# A nanobody at the surface of a PadR regulator

The starting design is a 124-residue nanobody that sets all three CDR loops against the PadR N-terminal domain-containing transcription regulator from Amycolatopsis. All structures and binding effects described here are predicted by computation, and none has been measured.

Target sequence: MEISQLLKGVLDLAVLAVLREDDGYGYDVLRRLRQAGLDEVGDASVYGTLRRLYKGGLLTSYVVPSEEGPHRKYYSMNELGRRRLAESGNTWRTFAKTMDNLLGEAS

Starting nanobody: QVQLVESGGGLVQAGDSLTLSCAASGRTESIWYAGWFRQHPGKEREFVASIDWDNGDTYYADSVKGRFTISRDDVKNMVYLQMNSLKPEDTAVYYCAANNNDAVIGRPSEADYWGQGTQVTVSS

Modelled complex:
């Protein structure tokens, strides 16, 4: 099973977790996900996730002017996004514990 | 993949108005920003206007502020440029542009997709 298949189920959670630390634009969020160990995450998937979370009312956005490159659209997690992160994080921890127990039953 | 097709160009007199249209097709759900550039004879493409596909925020070159209005119809996948108070200096080939990332379009390098262009000629 490829890591990219696992990511399909949890990419929203991962993106929200990155934005909890700091606001970010798409490439920045992609870079932070890869630095966290999700090396195979694609840029289109991250951009699509940010847009979906924004349209779903979980993020707000603003533009930051740049003197050296393009102006970038930054995303910020709002209160609804923070609640979704907490809820989804709890669901993930329960799922991960269940899977760890199943995989460890041979001991 | 997005395809862009411009229409509405033509020959007009100074002071006239003209509306350019751009029809987007293909993977239009991937459009983040759309915009218009123009190219004067012998010059590089220059920015005219752009619009955020999601929230409708608009950006204009100083040379067209107050005279040109960009808008979009995200149901019909159309981008429009209303050009008022046209001047001979506005004579150019106008290109529709779009991208699929979070860079605000203000330079040609920020566009991923281009139309073929439509000629606008403003006679004095």
């Amino acid at each position: 099973m490829e890591i990219s298949q696992l990511l399909k189920g949890v990419l929203d959670l991962a993106v929200l977790a990155v934005l909890r630390e700091d606001d970010g634009y798409g490439y920045d969020v992609l870079r932070r996900l890869r630095q966290a160990g999700l090396d195979e995450v694609g840029d289109a998937s991250v951009y699509g996730t940010l847009r979906r979370l924004y349209k779903g009312g979980l993020l707000t956005s603003y533009v930051v002017p740049s003197e050296e490159g393009p102006h970038r659209k930054y995303y910020s997690m709002n209160e609804l996004g923070r609640r979704r992160l907490a809820e989804s994080g709890n669901t993930w921890r329960t799922f991960a514990k269940t899977m760890d127990n199943l995989l460890g039953e041979a001991s | 993949q997005v395809q862009l097709v411009e229409s509405g160009g033509g020959l007009v007199q100074a002071g006239d108005s003209l509306t350019l249209s751009c029809a987007a097709s293909g993977r239009t759900e991937s459009i983040w920003y759309a915009g218009w550039f123009r190219q004067h004879p012998g010059k590089e493409r220059e920015f005219v206007a752009s619009i955020d596909w999601d929230n409708g925020d608009t950006y204009y070159a100083d040379s067209v502020k107050g005279r040109f209005t960009i808008s979009r119809d995200d149901v019909k996948n159309m981008v429009y440029l209303q050009m008022n108070s046209l001047k001979p200096e506005d004579t150019a080939v106008y290109y529709c542009a779009a991208n699929n990332n979070d860079a605000v379009i203000g330079r040609p390098s920020e566009a991923d997709y281009w139309g073929q262009g439509t000629q606008v000629t403003v006679s004095s």

Numbering runs sequentially along each chain and follows no antibody scheme. CDR1 lies against a target helix, where the backbones of its Glu29 and Ile31 hydrogen-bond to the target's Arg51, and its Trp32 rests on target Tyr47, Arg51 and Tyr75. CDR2 brings Asp52 and Asp54 to a basic patch formed by the target's Arg51, Lys55 and Lys73. CDR3 follows a target loop and strand, with its Asp102 and Val104 pairing backbone to backbone with target Lys73 and His71.

## CDR3 along the target's Pro70 loop

Round 1 combines V104I with R107Y and scores far below the starting design. Val104 had nestled against the target's Val63 and His71, while Arg107 only grazed target Glu68, Gly69 and Pro70. The variant cannot be placed reliably, so there are no new contacts to read. The extra carbon of isoleucine may crowd the backbone pairing with His71, but the tyrosine could equally be responsible.

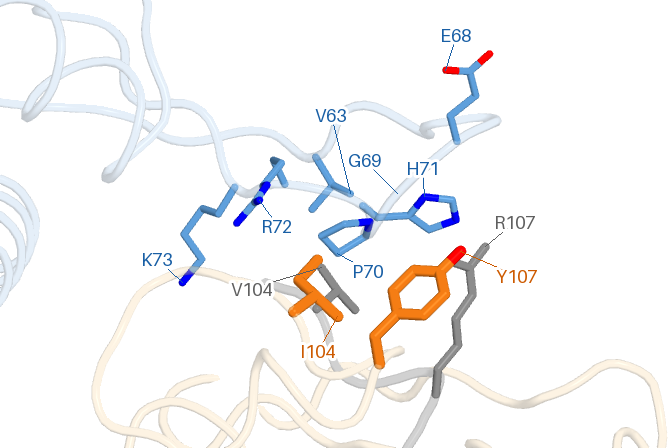
V104I and R107Y beside target Val63 and Glu68 through Lys73, with old side chains in gray, new ones in orange and target residues in blue. Dashes in these pictures mark polar contacts in a single prediction; the text goes by what most predictions agree on, which may be fewer bonds.

A103F, in round 2, scores level with the starting design and is not kept. Alanine touches the target's Pro70, and phenylalanine extends that contact to Arg72. There seems to be room for a ring here, though the added surface brings no predicted benefit.

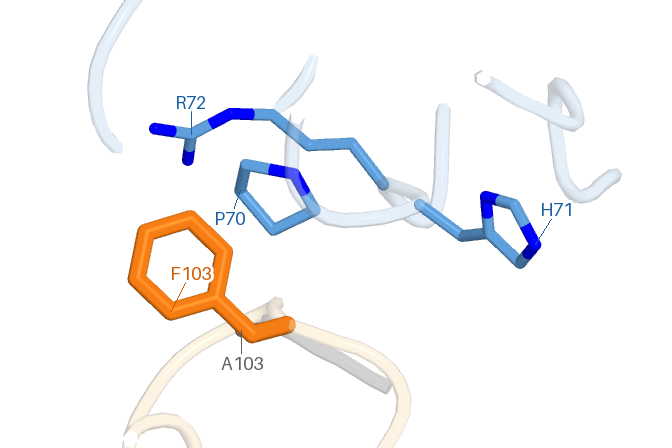
A103F next to target Pro70, His71 and Arg72.

## CDR1 and CDR2 around the basic patch

Round 3 pairs Y33L with D54L, and the variant underperforms in silico by a wide margin. Tyr33 had only brushed the target's Val63 and Lys73, whereas Asp54 formed salt bridges with Arg51, Lys55 and Lys73. No dependable binding mode emerges. Putting a hydrocarbon in place of a carboxylate among those positive charges is probably costly, although the loss of the ring at position 33 may matter too.

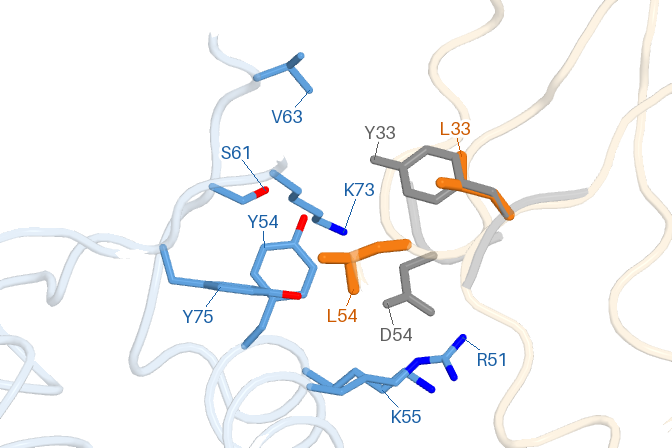
Y33L and D54L laid onto the earlier design's pose, near target Arg51, Lys55, Val63 and Lys73.

With W32N and Y33M, round 4 scores about the same as the starting design, which stays in place. Asn32 gives up tryptophan's packing and hydrogen-bonds to the target's Lys73, while Met33 finds no lasting contact. Elsewhere, binder Asp54 loses its bridge to Lys55, and binder Asp102 gains contact with target Gly26 and a hydrogen bond to the backbone of Tyr27. The gains and losses plausibly cancel.

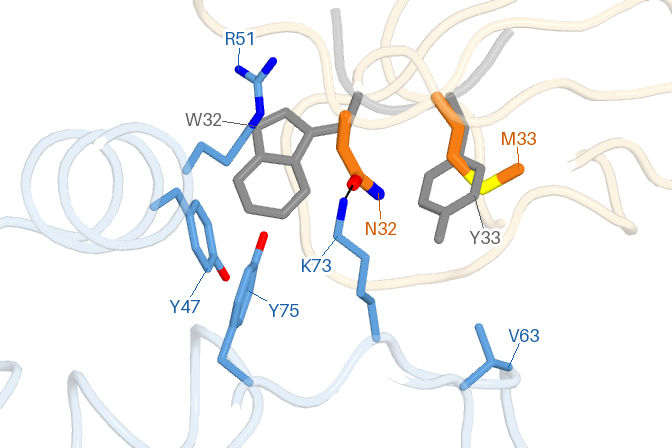
W32N and Y33M among target Tyr47, Arg51, Val63, Lys73 and Tyr75.

Round 5 makes the single mutation D52E and scores far below the starting design. Asp52 had a salt bridge to the target's Lys73, and with glutamate the nanobody no longer settles into a convincing position. Since the charge is unchanged, the likely problem is reach: an extra methylene may prevent the carboxylate from meeting the lysine without disturbing its neighbours.

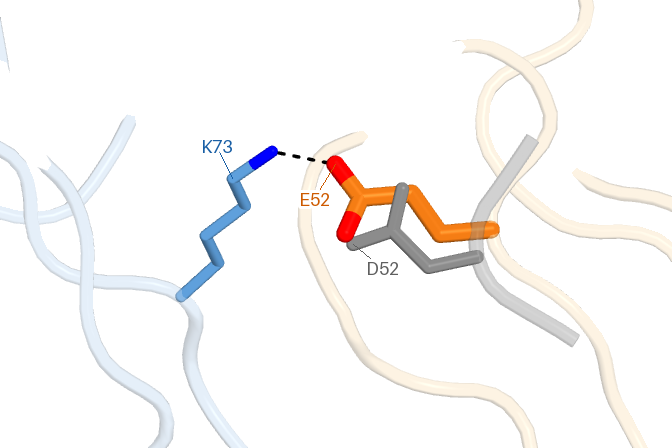
D52E beside target Lys73.

I31P and N55V together underperform in silico in round 6. The backbone of Ile31 had bonded to the target's Arg51, and Asn55 lay at the fringe of target Tyr54 and Ser61. The variant's placement is uncertain. Proline could distort the CDR1 backbone, or valine could suit the polar CDR2 turn poorly, and this pair cannot separate the two.

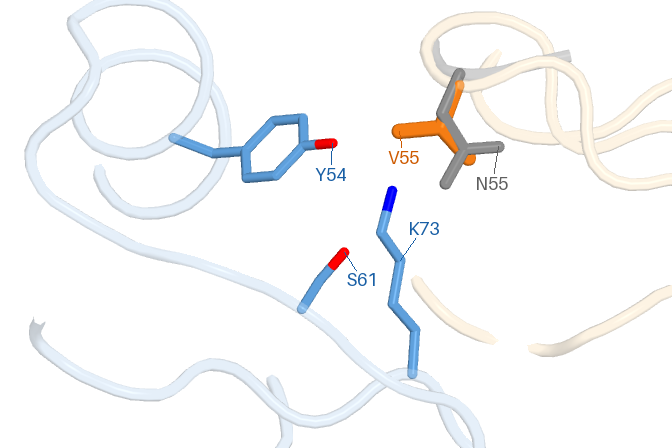
N55V laid onto the earlier design's pose, near target Tyr54, Ser61 and Lys73.

Round 7 tries W32Y, which outperforms the starting design in silico and is carried forward. Tyrosine still lies against the target's Tyr47 and Arg51, gives up the packing on Tyr75, and adds a hydrogen bond to the backbone of Tyr47. A smaller ring with a polar tip appears to suit this partly aromatic, partly polar surface better than the bulky indole does.

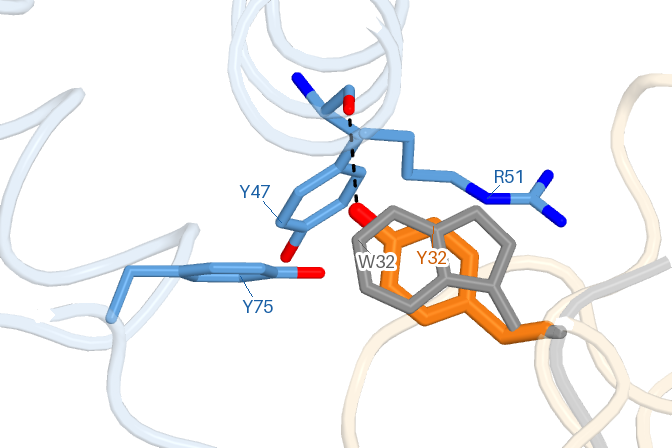
W32Y against target Tyr47, Arg51 and Tyr75.

Y33F follows in round 8 and scores above the best design so far, so it joins Tyr32. Where tyrosine merely skimmed the target's Val63 and Lys73, phenylalanine packs against Lys73. Lysine has a long hydrocarbon stem beneath its charge, and removing the hydroxyl may let the ring settle against it.

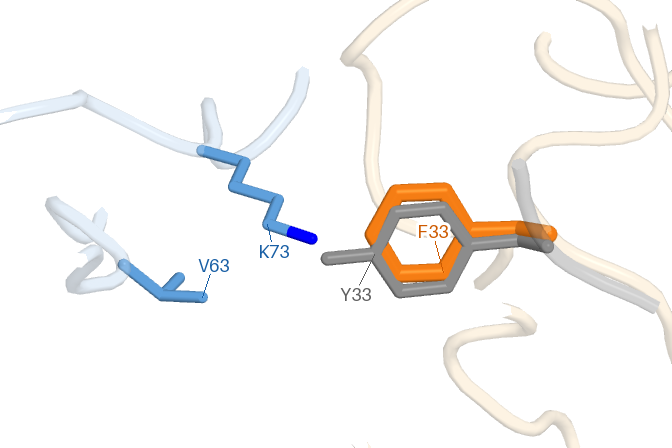
Y33F beside target Val63 and Lys73.

## The periphery and contact points of CDR2 and CDR3

Round 9 introduces D57N and D112I. The pair outperforms the best design so far in silico, and both are kept. Neither position makes a persistent contact with the target before or after, although binder Asp52 now packs against target Lys73 as well as pairing with its charge. The contacts do not really explain the gain, and it cannot be assigned to either mutation.

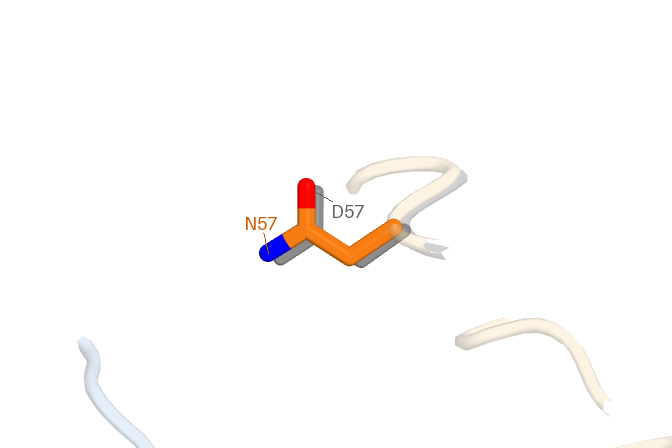
D57N, with no target residue close enough to be drawn.

In round 10, D54N with V104N scores far below the best design so far. Asp54 had been bridging the target's Arg51, Lys55 and Lys73 and leaning on Tyr54, while Val104 sat against Val63 and His71. The variant has no trustworthy pose. One amide removes a charge from the basic patch and the other puts a polar group in a packing site, so either could account for the drop.

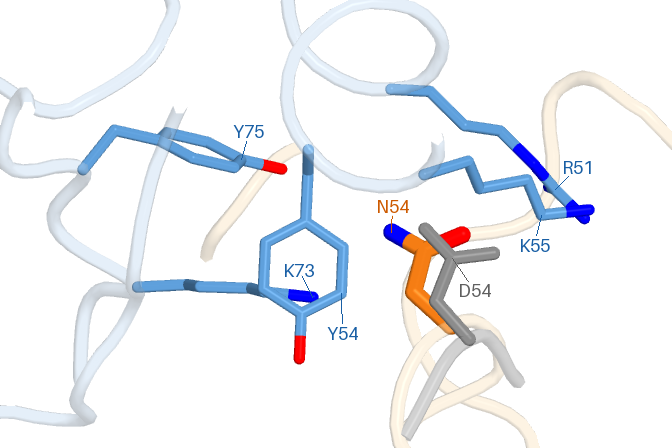
D54N among target Arg51, Tyr54, Lys55, Lys73 and Tyr75.

E110D makes no appreciable difference in silico in round 11, and Glu110 stays. The shorter side chain nearly withdraws from the target's Pro70, while binder Asp54 picks up packing on target Lys55. Close contact between position 110 and the proline therefore seems dispensable.

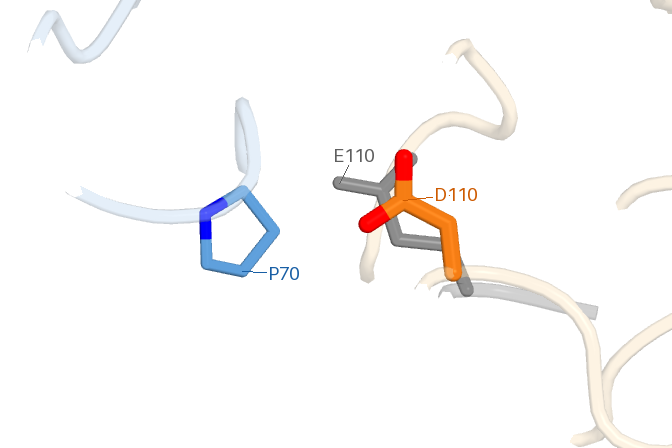
E110D near target Pro70.

Round 12 tests N101K, which scores below the best design so far. Lysine keeps asparagine's contact with the target's Tyr47 and reaches Asp43 for a salt bridge, and binder Tyr32 and Asp102 gain hydrogen bonds to the target backbone. In CDR2, however, Asp52 loses its packing on target Lys73 and Asp54 its packing on target Tyr54. The new ion pair may come at the price of a poorer seat on the basic patch.

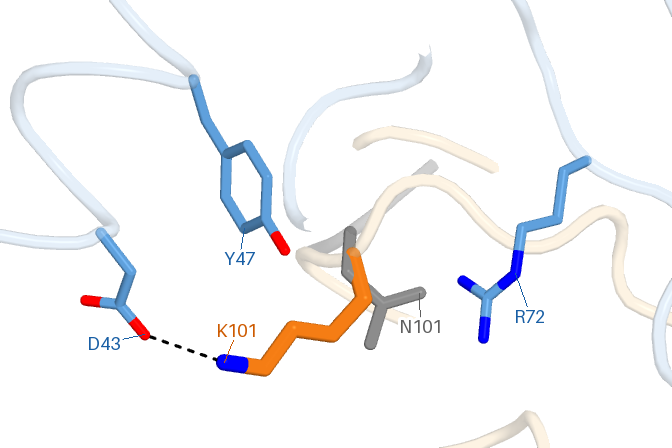
N101K with target Asp43, Tyr47 and Arg72.

N55D and G106L arrive together in round 13, outperform the best design so far in silico, and are both retained. Asn55 had been a marginal contact, but Asp55 rests on the target's Tyr54 and forms a salt bridge with Lys73. Binder Asp54 lets go of that lysine and packs on Lys55, keeping its bridges to Arg51 and Lys55. In CDR3, Leu106 lies against target His71, where glycine made no steady contact. The gain could come from better-distributed charge pairing, from the new packing, or from both.

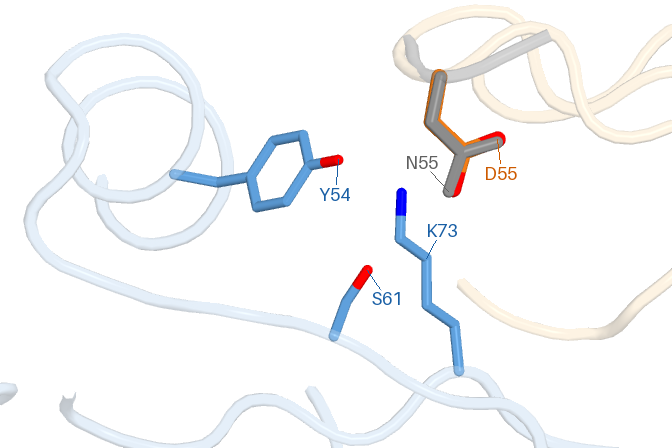
N55D beside target Tyr54, Ser61 and Lys73.

## The surface around the target's Tyr54, Lys73 and Tyr75

Round 14 makes D54E alone, and it underperforms the best design so far in silico by a large margin. Glutamate packs on the target's Arg51, Tyr54 and Tyr75, hydrogen-bonds to Tyr75 and pairs with Lys73, but it abandons aspartate's salt bridges to Arg51 and Lys55. Lys73 already has binder Asp52 and Asp55 as partners. The longer side chain probably delivers its charge where it is least needed.

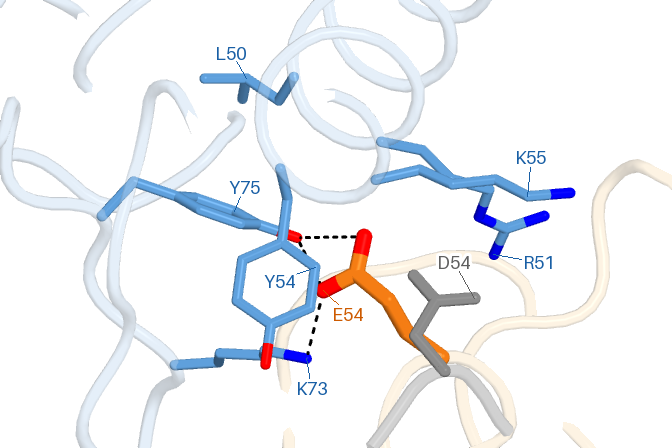
D54E among target Arg51, Tyr54, Lys55, Lys73 and Tyr75.

Y32F plus E110K, in round 15, scores far below the best design so far. Phe32 still packs on the target's Tyr47 and Arg51 but lacks the hydrogen bond that Tyr32 by now makes to Tyr75. Lys110 touches target Pro70 as glutamate did. CDR2 also loosens, with Asp55 losing target Tyr54 and Lys73, and Asp54 its packing on Lys55. Both the missing hydroxyl and the charge reversal near a basic surface are plausible causes.

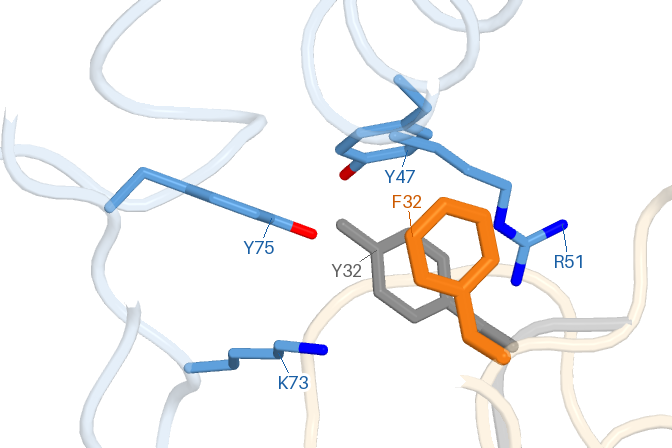
Y32F with target Tyr47, Arg51, Lys73 and Tyr75.

Round 16 combines D55Y and V104S and underperforms heavily in silico. The variant cannot be positioned with confidence. Tyrosine cannot reproduce the salt bridge from Asp55 to the target's Lys73, and serine offers little of the nonpolar surface that Val104 lays on Val63 and His71. Every replacement of Val104 has fared badly, but always alongside another mutation, so its importance remains an inference.

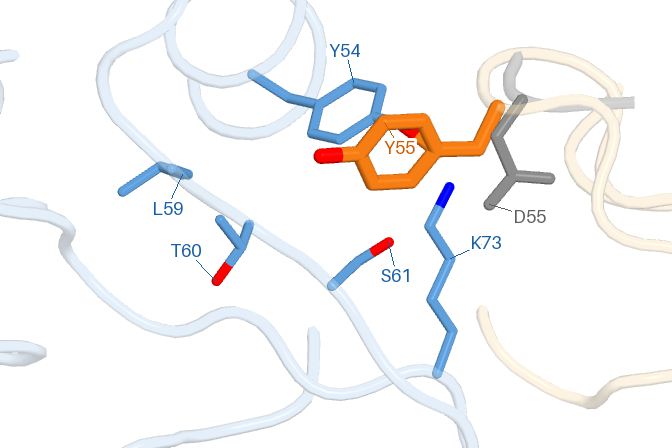
D55Y near target Tyr54, Leu59, Thr60, Ser61 and Lys73.

In round 17, F33L on its own scores far below the best design so far. Phenylalanine had packed on the target's Lys73, whereas leucine holds no stable contact. Hydrophobicity alone is apparently insufficient, and the reach and flat face of the ring seem to count. This suggests that Leu33 may also have contributed in round 3. Methionine was tolerated in round 4, but it replaced a loosely engaged tyrosine and came with an Asn32 that bonded to Lys73.

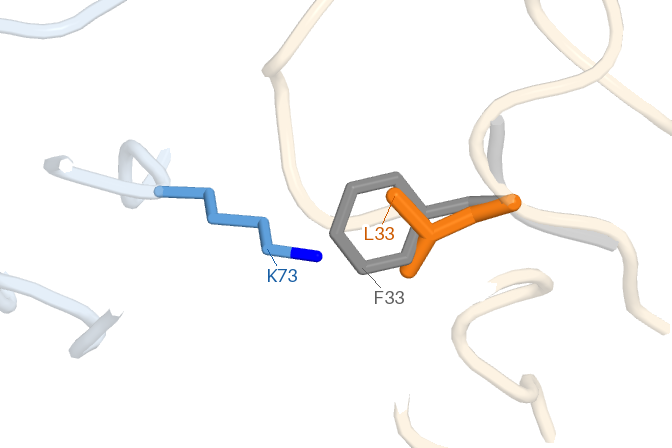
F33L beside target Lys73.

Round 18 brings Y32L and D52W, which together fall far below the best design so far in silico. Leu32 keeps the packing on the target's Tyr47 and Arg51 without the hydrogen bond to Tyr75. Trp52 spreads over target Tyr54, Ser61, Lys73 and Tyr75 but forfeits the salt bridge to Lys73. Binder Asp55 and Asp102 gain hydrogen bonds, while Asn101 comes away from target Tyr47. Broader packing seems a poor exchange for the lost polar pairings, though neither mutation is tested alone.

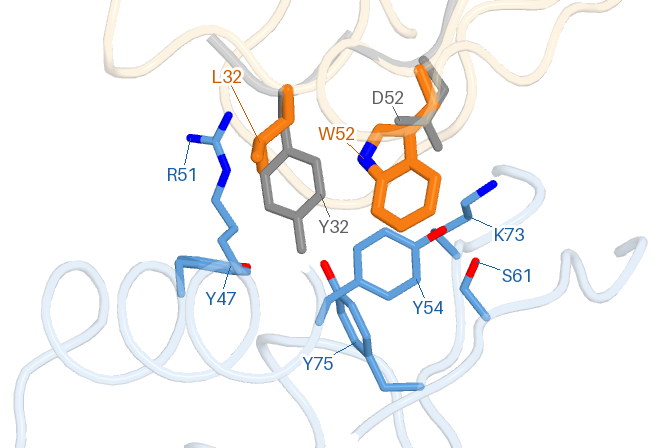
Y32L and D52W among target Tyr47, Arg51, Tyr54, Ser61, Lys73 and Tyr75.

## The whole interface

The best design overall is the one from round 13, carrying W32Y, Y33F, N55D, D57N, G106L and D112I. It scores far above the starting design, and its interface is predicted with confidence.

Final nanobody: QVQLVESGGGLVQAGDSLTLSCAASGRTESIYFAGWFRQHPGKEREFVASIDWDDGNTYYADSVKGRFTISRDDVKNMVYLQMNSLKPEDTAVYYCAANNNDAVILRPSEAIYWGQGTQVTVSS

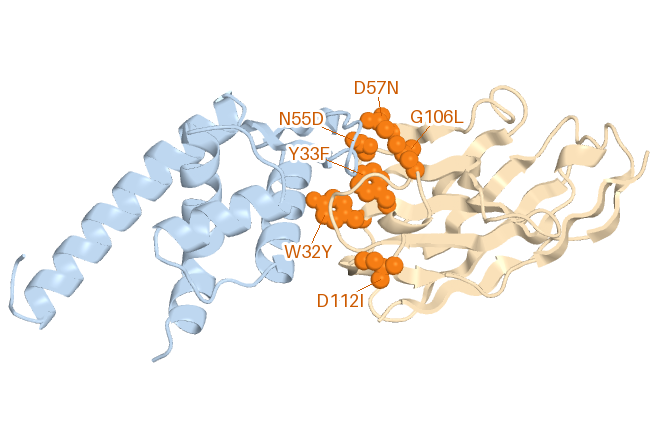
The final complex, with the target in pale blue, the binder in pale orange and the side chains that differ from the start as orange spheres.

The predictions favor a binder that meets the target's Arg51, Lys55 and Lys73 with short acidic side chains. That means aspartate at binder positions 52 and 54, where even glutamate fares much worse, and probably at 55. In CDR1 they favor tyrosine at 32, offering a ring and a hydroxyl to the surface formed by target Tyr47, Arg51 and Tyr75, and phenylalanine at 33 against Lys73.

In CDR3, the favored design keeps the backbone pairing of Asp102 and Val104, a neutral Asn101 against target Tyr47, and nonpolar side chains at 104 and 106 around target His71, although the evidence for those last two comes from paired mutations. Position 103 tolerates a ring and position 110 a shorter acid, without gain. The changes to avoid, by these predictions, are lengthening or neutralizing the aspartates at the basic patch, replacing Phe33 with leucine, and adding bulk or a new ion pair at the expense of the existing CDR2 contacts.